# Substitutions in a nanobody against a Nocardia DUF4440 protein

The nanobody covers a mixed surface of helices, strands and loops on a DUF4440 domain-containing protein from Nocardia, where leucines lie near charged side chains. All structures and binding effects here come from computation, not experiment.

Target: MSASDSLDPVAEVEHVHALLSAWLGTDADQQVLEQFAATQHDSFSMVTLDGARVSQSELLSGLRRAKNSRPGLDIEIDDVELLLVEGSVTVVRFLERHHFDGKHTDRRSTAVLTTDGAPPRYRWRIIQETAVPTD

Starting nanobody: QVQLVETGGGLVQPGGSLRLSCTASGFTGKIFDATWYRQAPGKQRELVAVINTVFGAINYTDSVRGRFTISRDNTKNMVYLQMNSLKPEDTAVYYCNVNDLDSWGQGTQVTVSS

Co-folded model of the target and the binder:
């Protein structure tokens, strides 16, 4: 039985986005960014809403300059779908609802997570985002 | 090989305006992070403004907030800094960067004096 069987992908998706909203939405302690960075696989990459391919180092560099750039941002996670669990690999899809300045924008994301370490934890390897129209 | 070229600097009186431009020549990806920095004589390079589309983030150092506006043109690999209500303390060489590349341009001199 793999160690990943005891992990909760819904809790992981919610936790990572809570760290992100804390960093972007408040004058957070630097440790929040460090905790977020620790969730990522060293080979992490993502494709953004506008088709940009972003590496782990590029993402973190951008975050270091974006502390509290969206005061009061709240990211709500919904519709988490567990698409695949195979060995140490988990594929999830979820809705991200970003609440900011009295409005919201939505994106649906597919992510590839891997499990490593003792005790086991998820590492985020890939995210692909797609914009969801609000109308 | 990516080359960053800053233009639009000059000599301006206090209260004046300038619009800086940055071209990312040879860049073939999409710009998702754009920054302006400045360096005054004898001082360290400091962050002025950032626009990051991964997070929908726009941020400014406190001394320019409300006076400067960063923007980008996705289709032309262009980054801009509109500088209004310029003050003598804004005098510096201004540098852009995109996607935190390991290269820097020559910068463009902004001088604010009466």
């Amino acid at each position: 039985m793999s160690a990943s069987d005891s992990l909760d992908p819904v809790a992981e998706v919610e936790h990572v986005h809570a760290l992100l909203s804390a960093w972007l939405g408040t004058d957070a302690d630097q440790q929040v960014l460090e905790q977020f960075a620790a969730t990522q696989h060293d080979s992490f990459s993502m494709v953004t809403l506008d088709g940009a391919r972003v590496s782990q180092s590029e993402l973190l560099s951008g975050l270091r300059r974006a502390k509290n750039s969206r005061p009061g941002l709240d990211i709500e996670i919904d519709d988490v779908e567990l698409l695949l669990v195979e060995g140490s690999v988990t594929v999830v899809r979820f809705l991200e609802r970003h609440h900011f300045d009295g409005k919201h924008t939505d994106r649906r994301s597919t992510a590839v997570l891997t499990t490593d370490g003792a005790p086991p934890r998820y590492r985020w390897r890939i995210i692909q985002e797609t914009a969801v129209p609000t109308d | 090989q990516v080359q960053l070229v800053e233009t639009g600097g000059g000599l301006v009186q206090p209260g004046g305006s300038l619009r800086l431009s940055c071209t990312a020549s040879g860049f073939t990806g999409k710009i998702f992070d754009a920054t302006w920095y400045r360096q005054a004589p004898g001082k360290q390079r400091e962050l002025v403004a950032v626009i990051n589309t991964v997070f929908g983030a726009i941020n400014y150092t406190d001394s320019v907030r409300g006076r400067f506006t960063i923007s980008r043109d996705n289709t032309k690999n262009m980054v801009y800094l509109q500088m209004n209500s310029l003050k003598p303390e804004d005098t510096a060489v201004y540098y852009c960067n995109v996607n935190d590349l390991d290269s820097w341009g020559q910068g463009t001199q902004v001088t604010v004096s009466s």

Numbering runs sequentially along each chain rather than by an antibody scheme, and residues belong to the nanobody unless marked as the target's. Each step is compared with the working design, the best so far, which changes only when a step improves on it.

## Step 1: D33→S, N59→L

Q: What do D33→S in CDR1 and N59→L in CDR2 do?

A: They are predicted to be harmless, but are not adopted. Serine gives up the salt bridge to target R65. Leucine trades a backbone hydrogen bond with target K67 for packing on target A66, which may compensate.

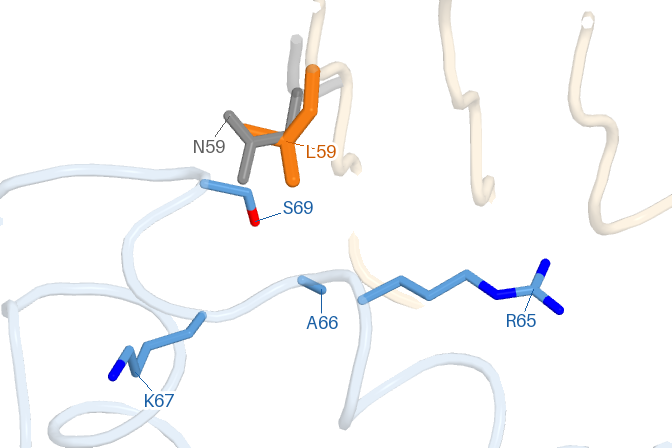
N59→L near target R65, A66, K67 and S69, with the old side chain gray, the new orange and the target blue. Here and below, any dashes link polar atoms that lie close in one sampled model; the text goes by what most predictions agree on, which may be fewer bonds.

## Step 2: F32→W, V50→E, D100→T

Q: How do F32→W, V50→E and, in CDR3, D100→T fare?

A: The predicted loss is large. Tryptophan keeps phenylalanine's contacts and E50 adds a salt bridge to target R65, but T100 loses its own, along with a hydrogen bond to target S61. No single substitution can be blamed.

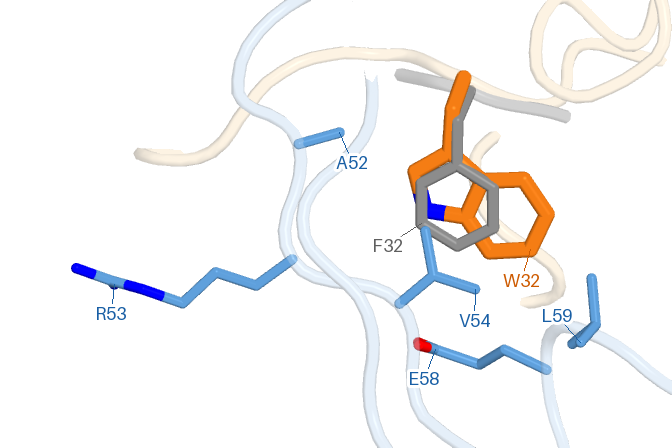
F32→W beside target A52, V54 and E58.

## Step 3: F32→V, A57→R, N59→Y

Q: What follows from F32→V, A57→R and N59→Y?

A: The trio is predicted to be very harmful. The variant cannot be placed reliably, so its contacts are unknown. Valine may be too small to replace F32 against target A52, V54 and E58, but that is conjecture.

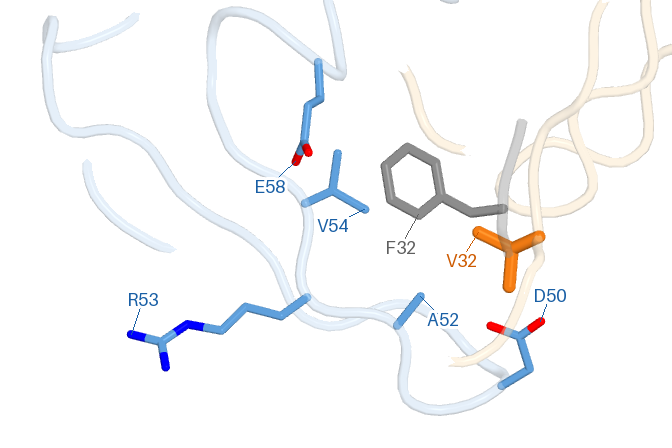
F32→V overlaid on the earlier design's pose, near target A52, V54 and E58.

## Step 4: F55→I

Q: What happens with F55→I in CDR2?

A: A large loss is predicted. Phenylalanine rests against target L20, L24, L59 and L63, while its backbone hydrogen-bonds to target R70. Isoleucine keeps only target L24, suggesting that hydrophobicity is insufficient without the ring's reach and shape.

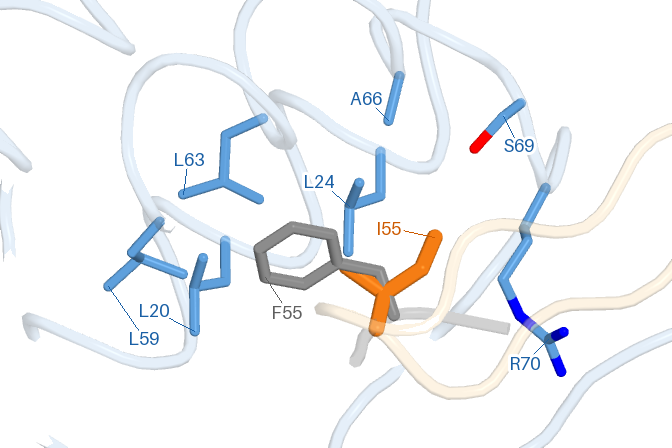
F55→I among target L20, L24, L59 and L63.

## Step 5: G56→D

Q: What does G56→D do next door?

A: It is predicted to be helpful and enters the working design. Aspartate keeps glycine's backbone hydrogen bond to target R70 and adds salt bridges to target R70 and R107. Matching these positive charges probably outweighs the loss of D100's bridge to target R65 in this model.

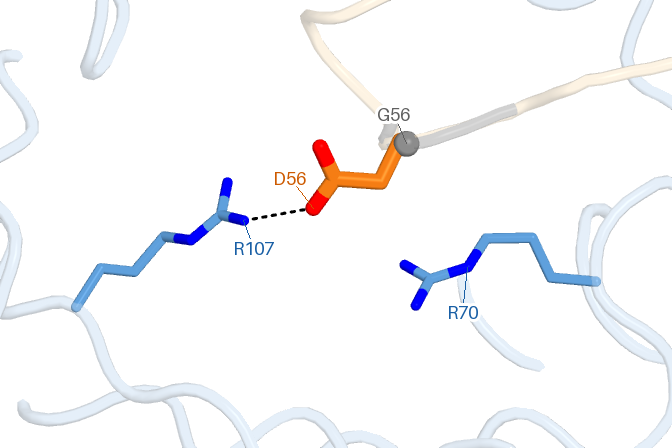
G56→D beside target R70 and R107.

## Step 6: G29→N, V50→I

Q: How do G29→N in CDR1 and V50→I in CDR2 fare?

A: They bring a predicted gain, and both carry forward. Glycine had no stable contact, whereas N29 hydrogen-bonds to the backbone of target R53. Isoleucine lies against target R65 as valine did. The new bond is a plausible cause, though neither substitution is tested alone.

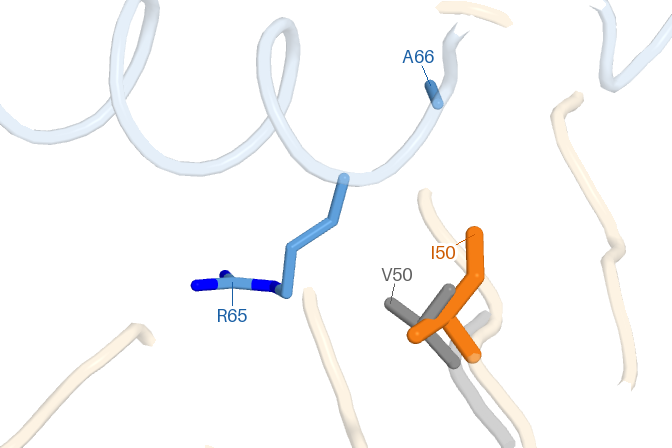
V50→I beside target R65 and A66.

## Step 7: T53→H

Q: What is the effect of T53→H?

A: It is predicted to be harmless, and the working design stands. Threonine only grazes target D50 and histidine makes no lasting contact, so little seems to be at stake.

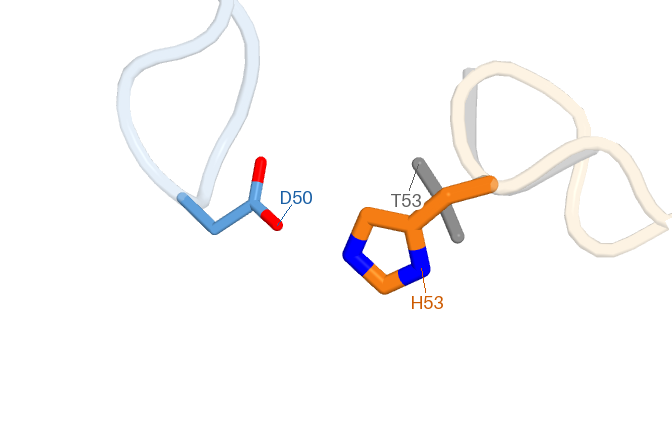
T53→H near target D50.

## Step 8: D33→H, I50→M, D56→P

Q: What comes of D33→H, I50→M and D56→P?

A: Together they are predicted to be harmful. H33 and M50 still touch target R65, and P56 touches target R70, but the salt bridges from both aspartates disappear. Removing two acids that face arginines is a likely cause.

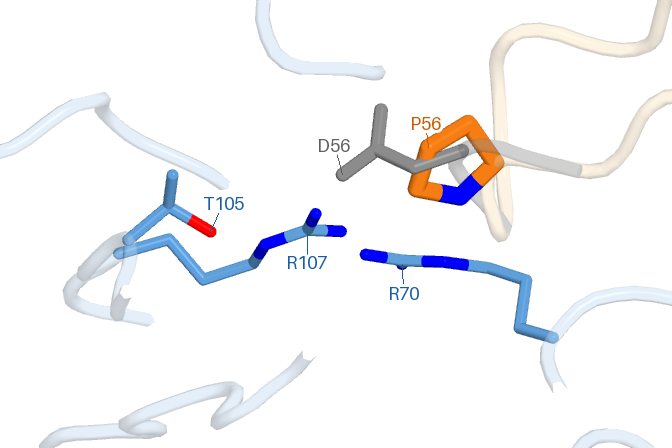
D56→P near target R70 and R107.

## Step 9: F55→S

Q: How does F55→S fare?

A: The result is a predicted loss. Small, polar serine retains target L24 but loses target L59, L63 and the backbone bond to target R70, presumably leaving the leucines poorly covered. The contacts do not explain why isoleucine's drop was larger.

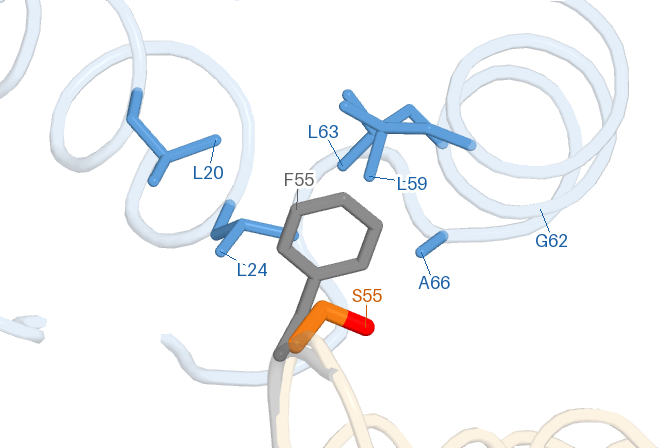
F55→S facing target L24, L59 and L63.

## Step 10: D33→N, I50→V

Q: What do D33→N and I50→V do together?

A: They are predicted to be harmful. Neutral asparagine cannot keep the salt bridge, and both new residues merely brush target R65. Loosening two contacts with one arginine may explain the result.

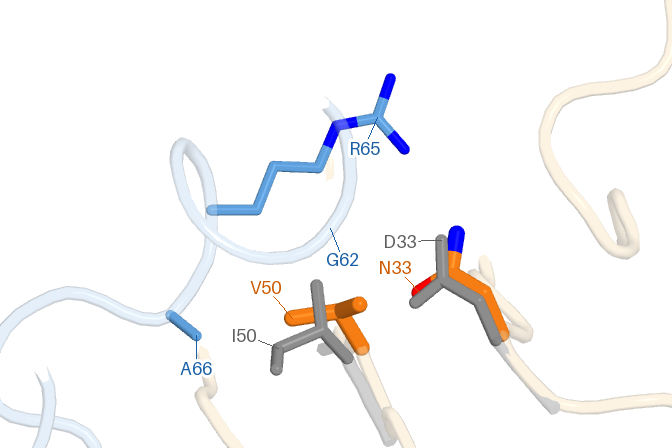
D33→N and I50→V around target R65.

## Step 11: I50→F

Q: What happens with I50→F?

A: The substitution is predicted to be harmless, and I50 stays. The ring extends the packing from target R65 to target G62 and A66. There appears to be room, but the extra contact brings no clear benefit.

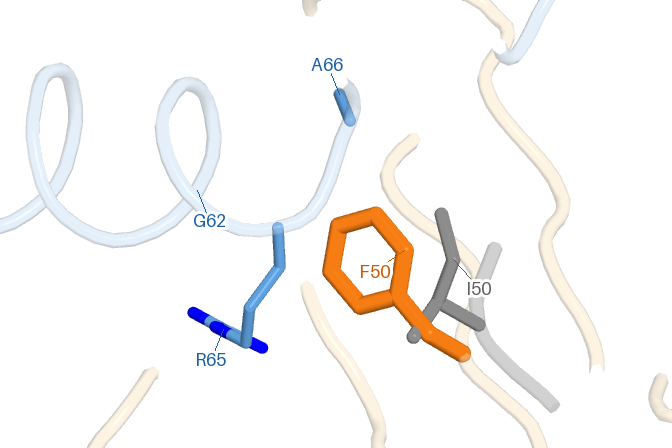
I50→F against target G62, R65 and A66.

## Step 12: F55→P, D56→E, A57→L

Q: How does CDR2 respond to F55→P, D56→E and A57→L?

A: The predicted loss is large. Proline reaches target L24, L63 and A66 but loses target L59 and the bond to target R70. E56 keeps its charge yet forms neither salt bridge. L57 now packs against target S69, apparently too little to compensate.

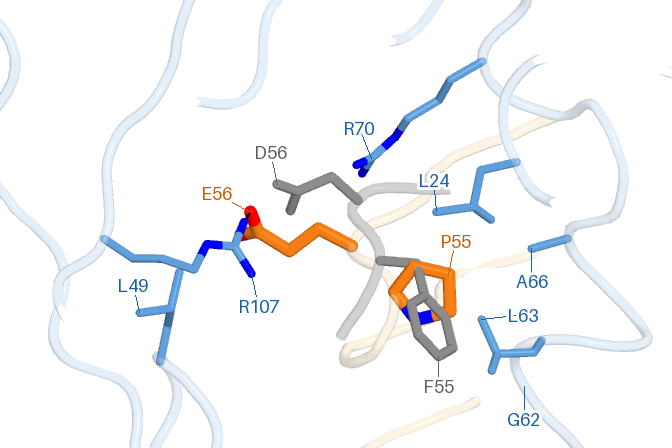
F55→P and D56→E near target L24, L63, R70 and R107.

## Step 13: D33→E, I50→V, L101→T

Q: What follows from D33→E, I50→V and L101→T?

A: The set is predicted to be helpful and becomes the working design. E33 preserves the salt bridge to target R65, V50 still packs there, and CDR3 position 101 has no stable contact before or after. Elsewhere, F55 gains target G62 and N59 bonds to the backbone of target R65, while framework R72 loses its bridge to target D50. The longer acid may let the interface settle better, but credit cannot be assigned.

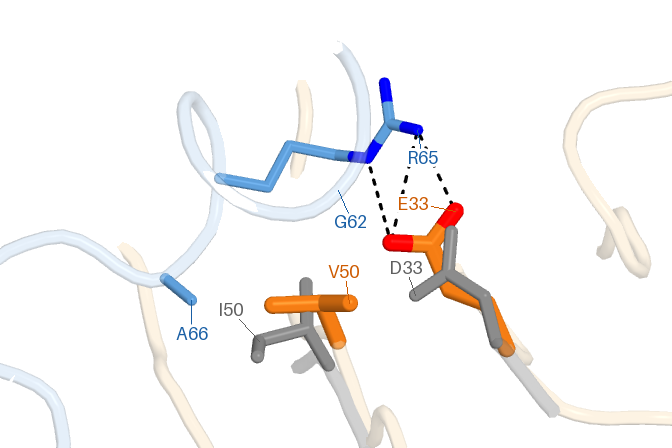
D33→E and I50→V beside target G62, R65 and A66.

## Step 14: F32→L, D100→N

Q: How do F32→L and D100→N fare?

A: They are predicted to be very harmful. Leucine loses the ring's contact with target A52. Asparagine loses both the hydrogen bond to target S61 and the salt bridge to target R65. Reduced packing, lost charge or both could be responsible.

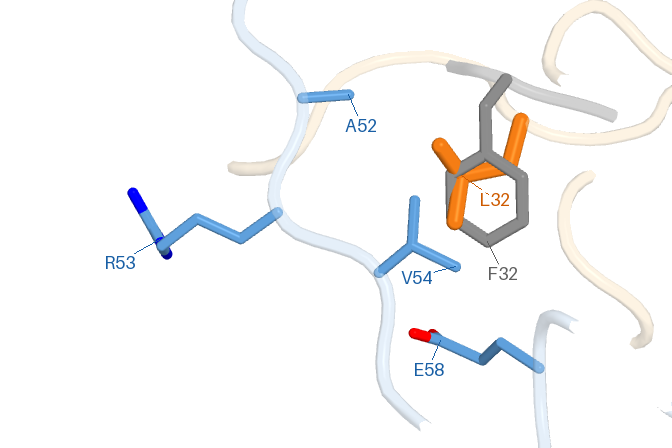
F32→L near target A52, V54 and E58.

## Step 15: E33→Q

Q: What does E33→Q do?

A: It gives a predicted loss. Glutamine is similar in size but neutral, and only skims target R65, where a new hydrogen bond from Y37 seems a poor replacement for the salt bridge. This suggests that charge matters here, although step 1 tolerated its removal alongside N59→L.

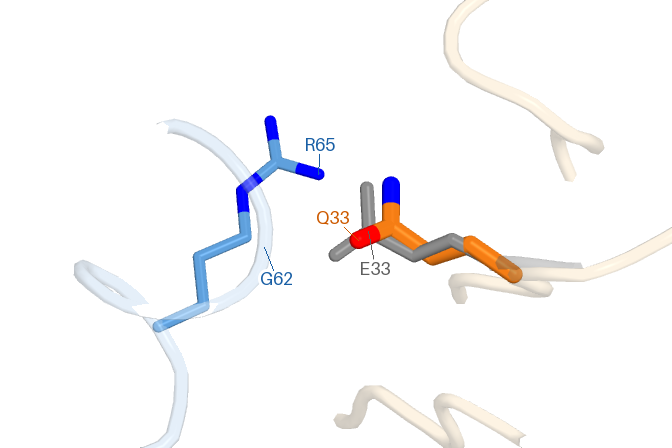
E33→Q near target G62 and R65.

## Step 16: E33→D, T53→K, F55→S

Q: What comes of E33→D, T53→K and F55→S?

A: A large loss is predicted. D33 keeps the bridge to target R65, and K53, like threonine, hardly meets target D50. S55 retains only target L24, and D56 loses its backbone bond to target R70. Step 9 makes F55→S a likely contributor.

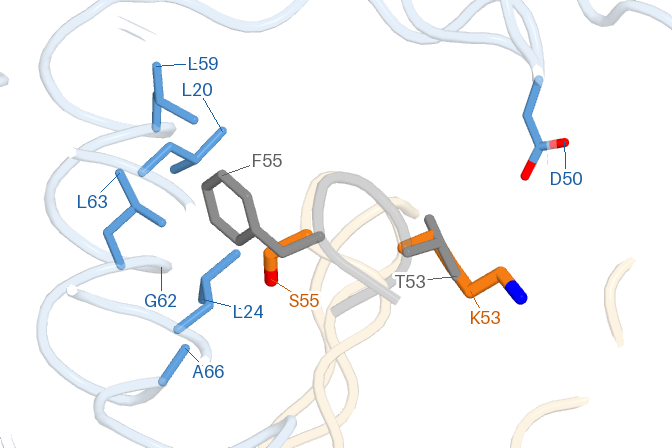
F55→S and T53→K near target L24, D50, L59 and L63.

## The resulting design: G29→N, D33→E, G56→D, L101→T

The best design overall comes from step 13, with a large predicted gain over the start and a confidently modelled interface. Position 50 has returned to valine.

Final nanobody: QVQLVETGGGLVQPGGSLRLSCTASGFTNKIFEATWYRQAPGKQRELVAVINTVFDAINYTDSVRGRFTISRDNTKNMVYLQMNSLKPEDTAVYYCNVNDTDSWGQGTQVTVSS

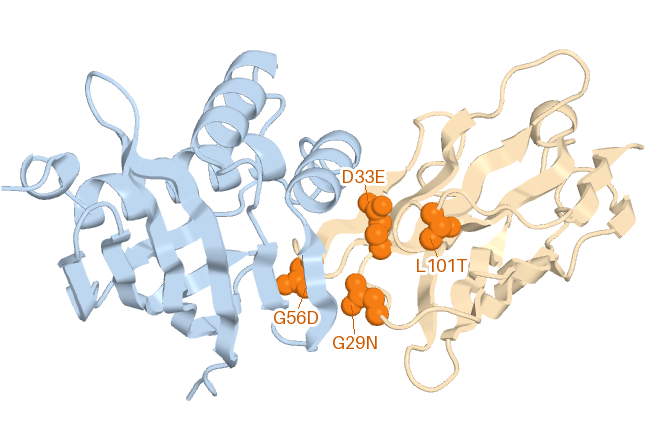
The final complex, with the target pale blue, the nanobody pale orange and side chains that differ from the start as orange spheres.

## What this target wants

The predictions favor phenylalanine at 55, covering the target's leucine cluster, and aspartate at 56, pairing with target R107 and packing on target R70. Around target R65 they favor acids at 33 and 100 and a hydrophobic side chain at 50, where extra bulk adds no clear benefit.

They also favor keeping F32 against target A52, V54 and E58, though positions 32 and 100 were only changed in combinations. N29, K30 and N59 supply hydrogen bonds to the target's backbone, and V54 packs on target M46 and T48.

The changes to avoid, on these predictions, are replacing the ring at 55 with a smaller side chain and neutralizing the acids that face the target's arginines.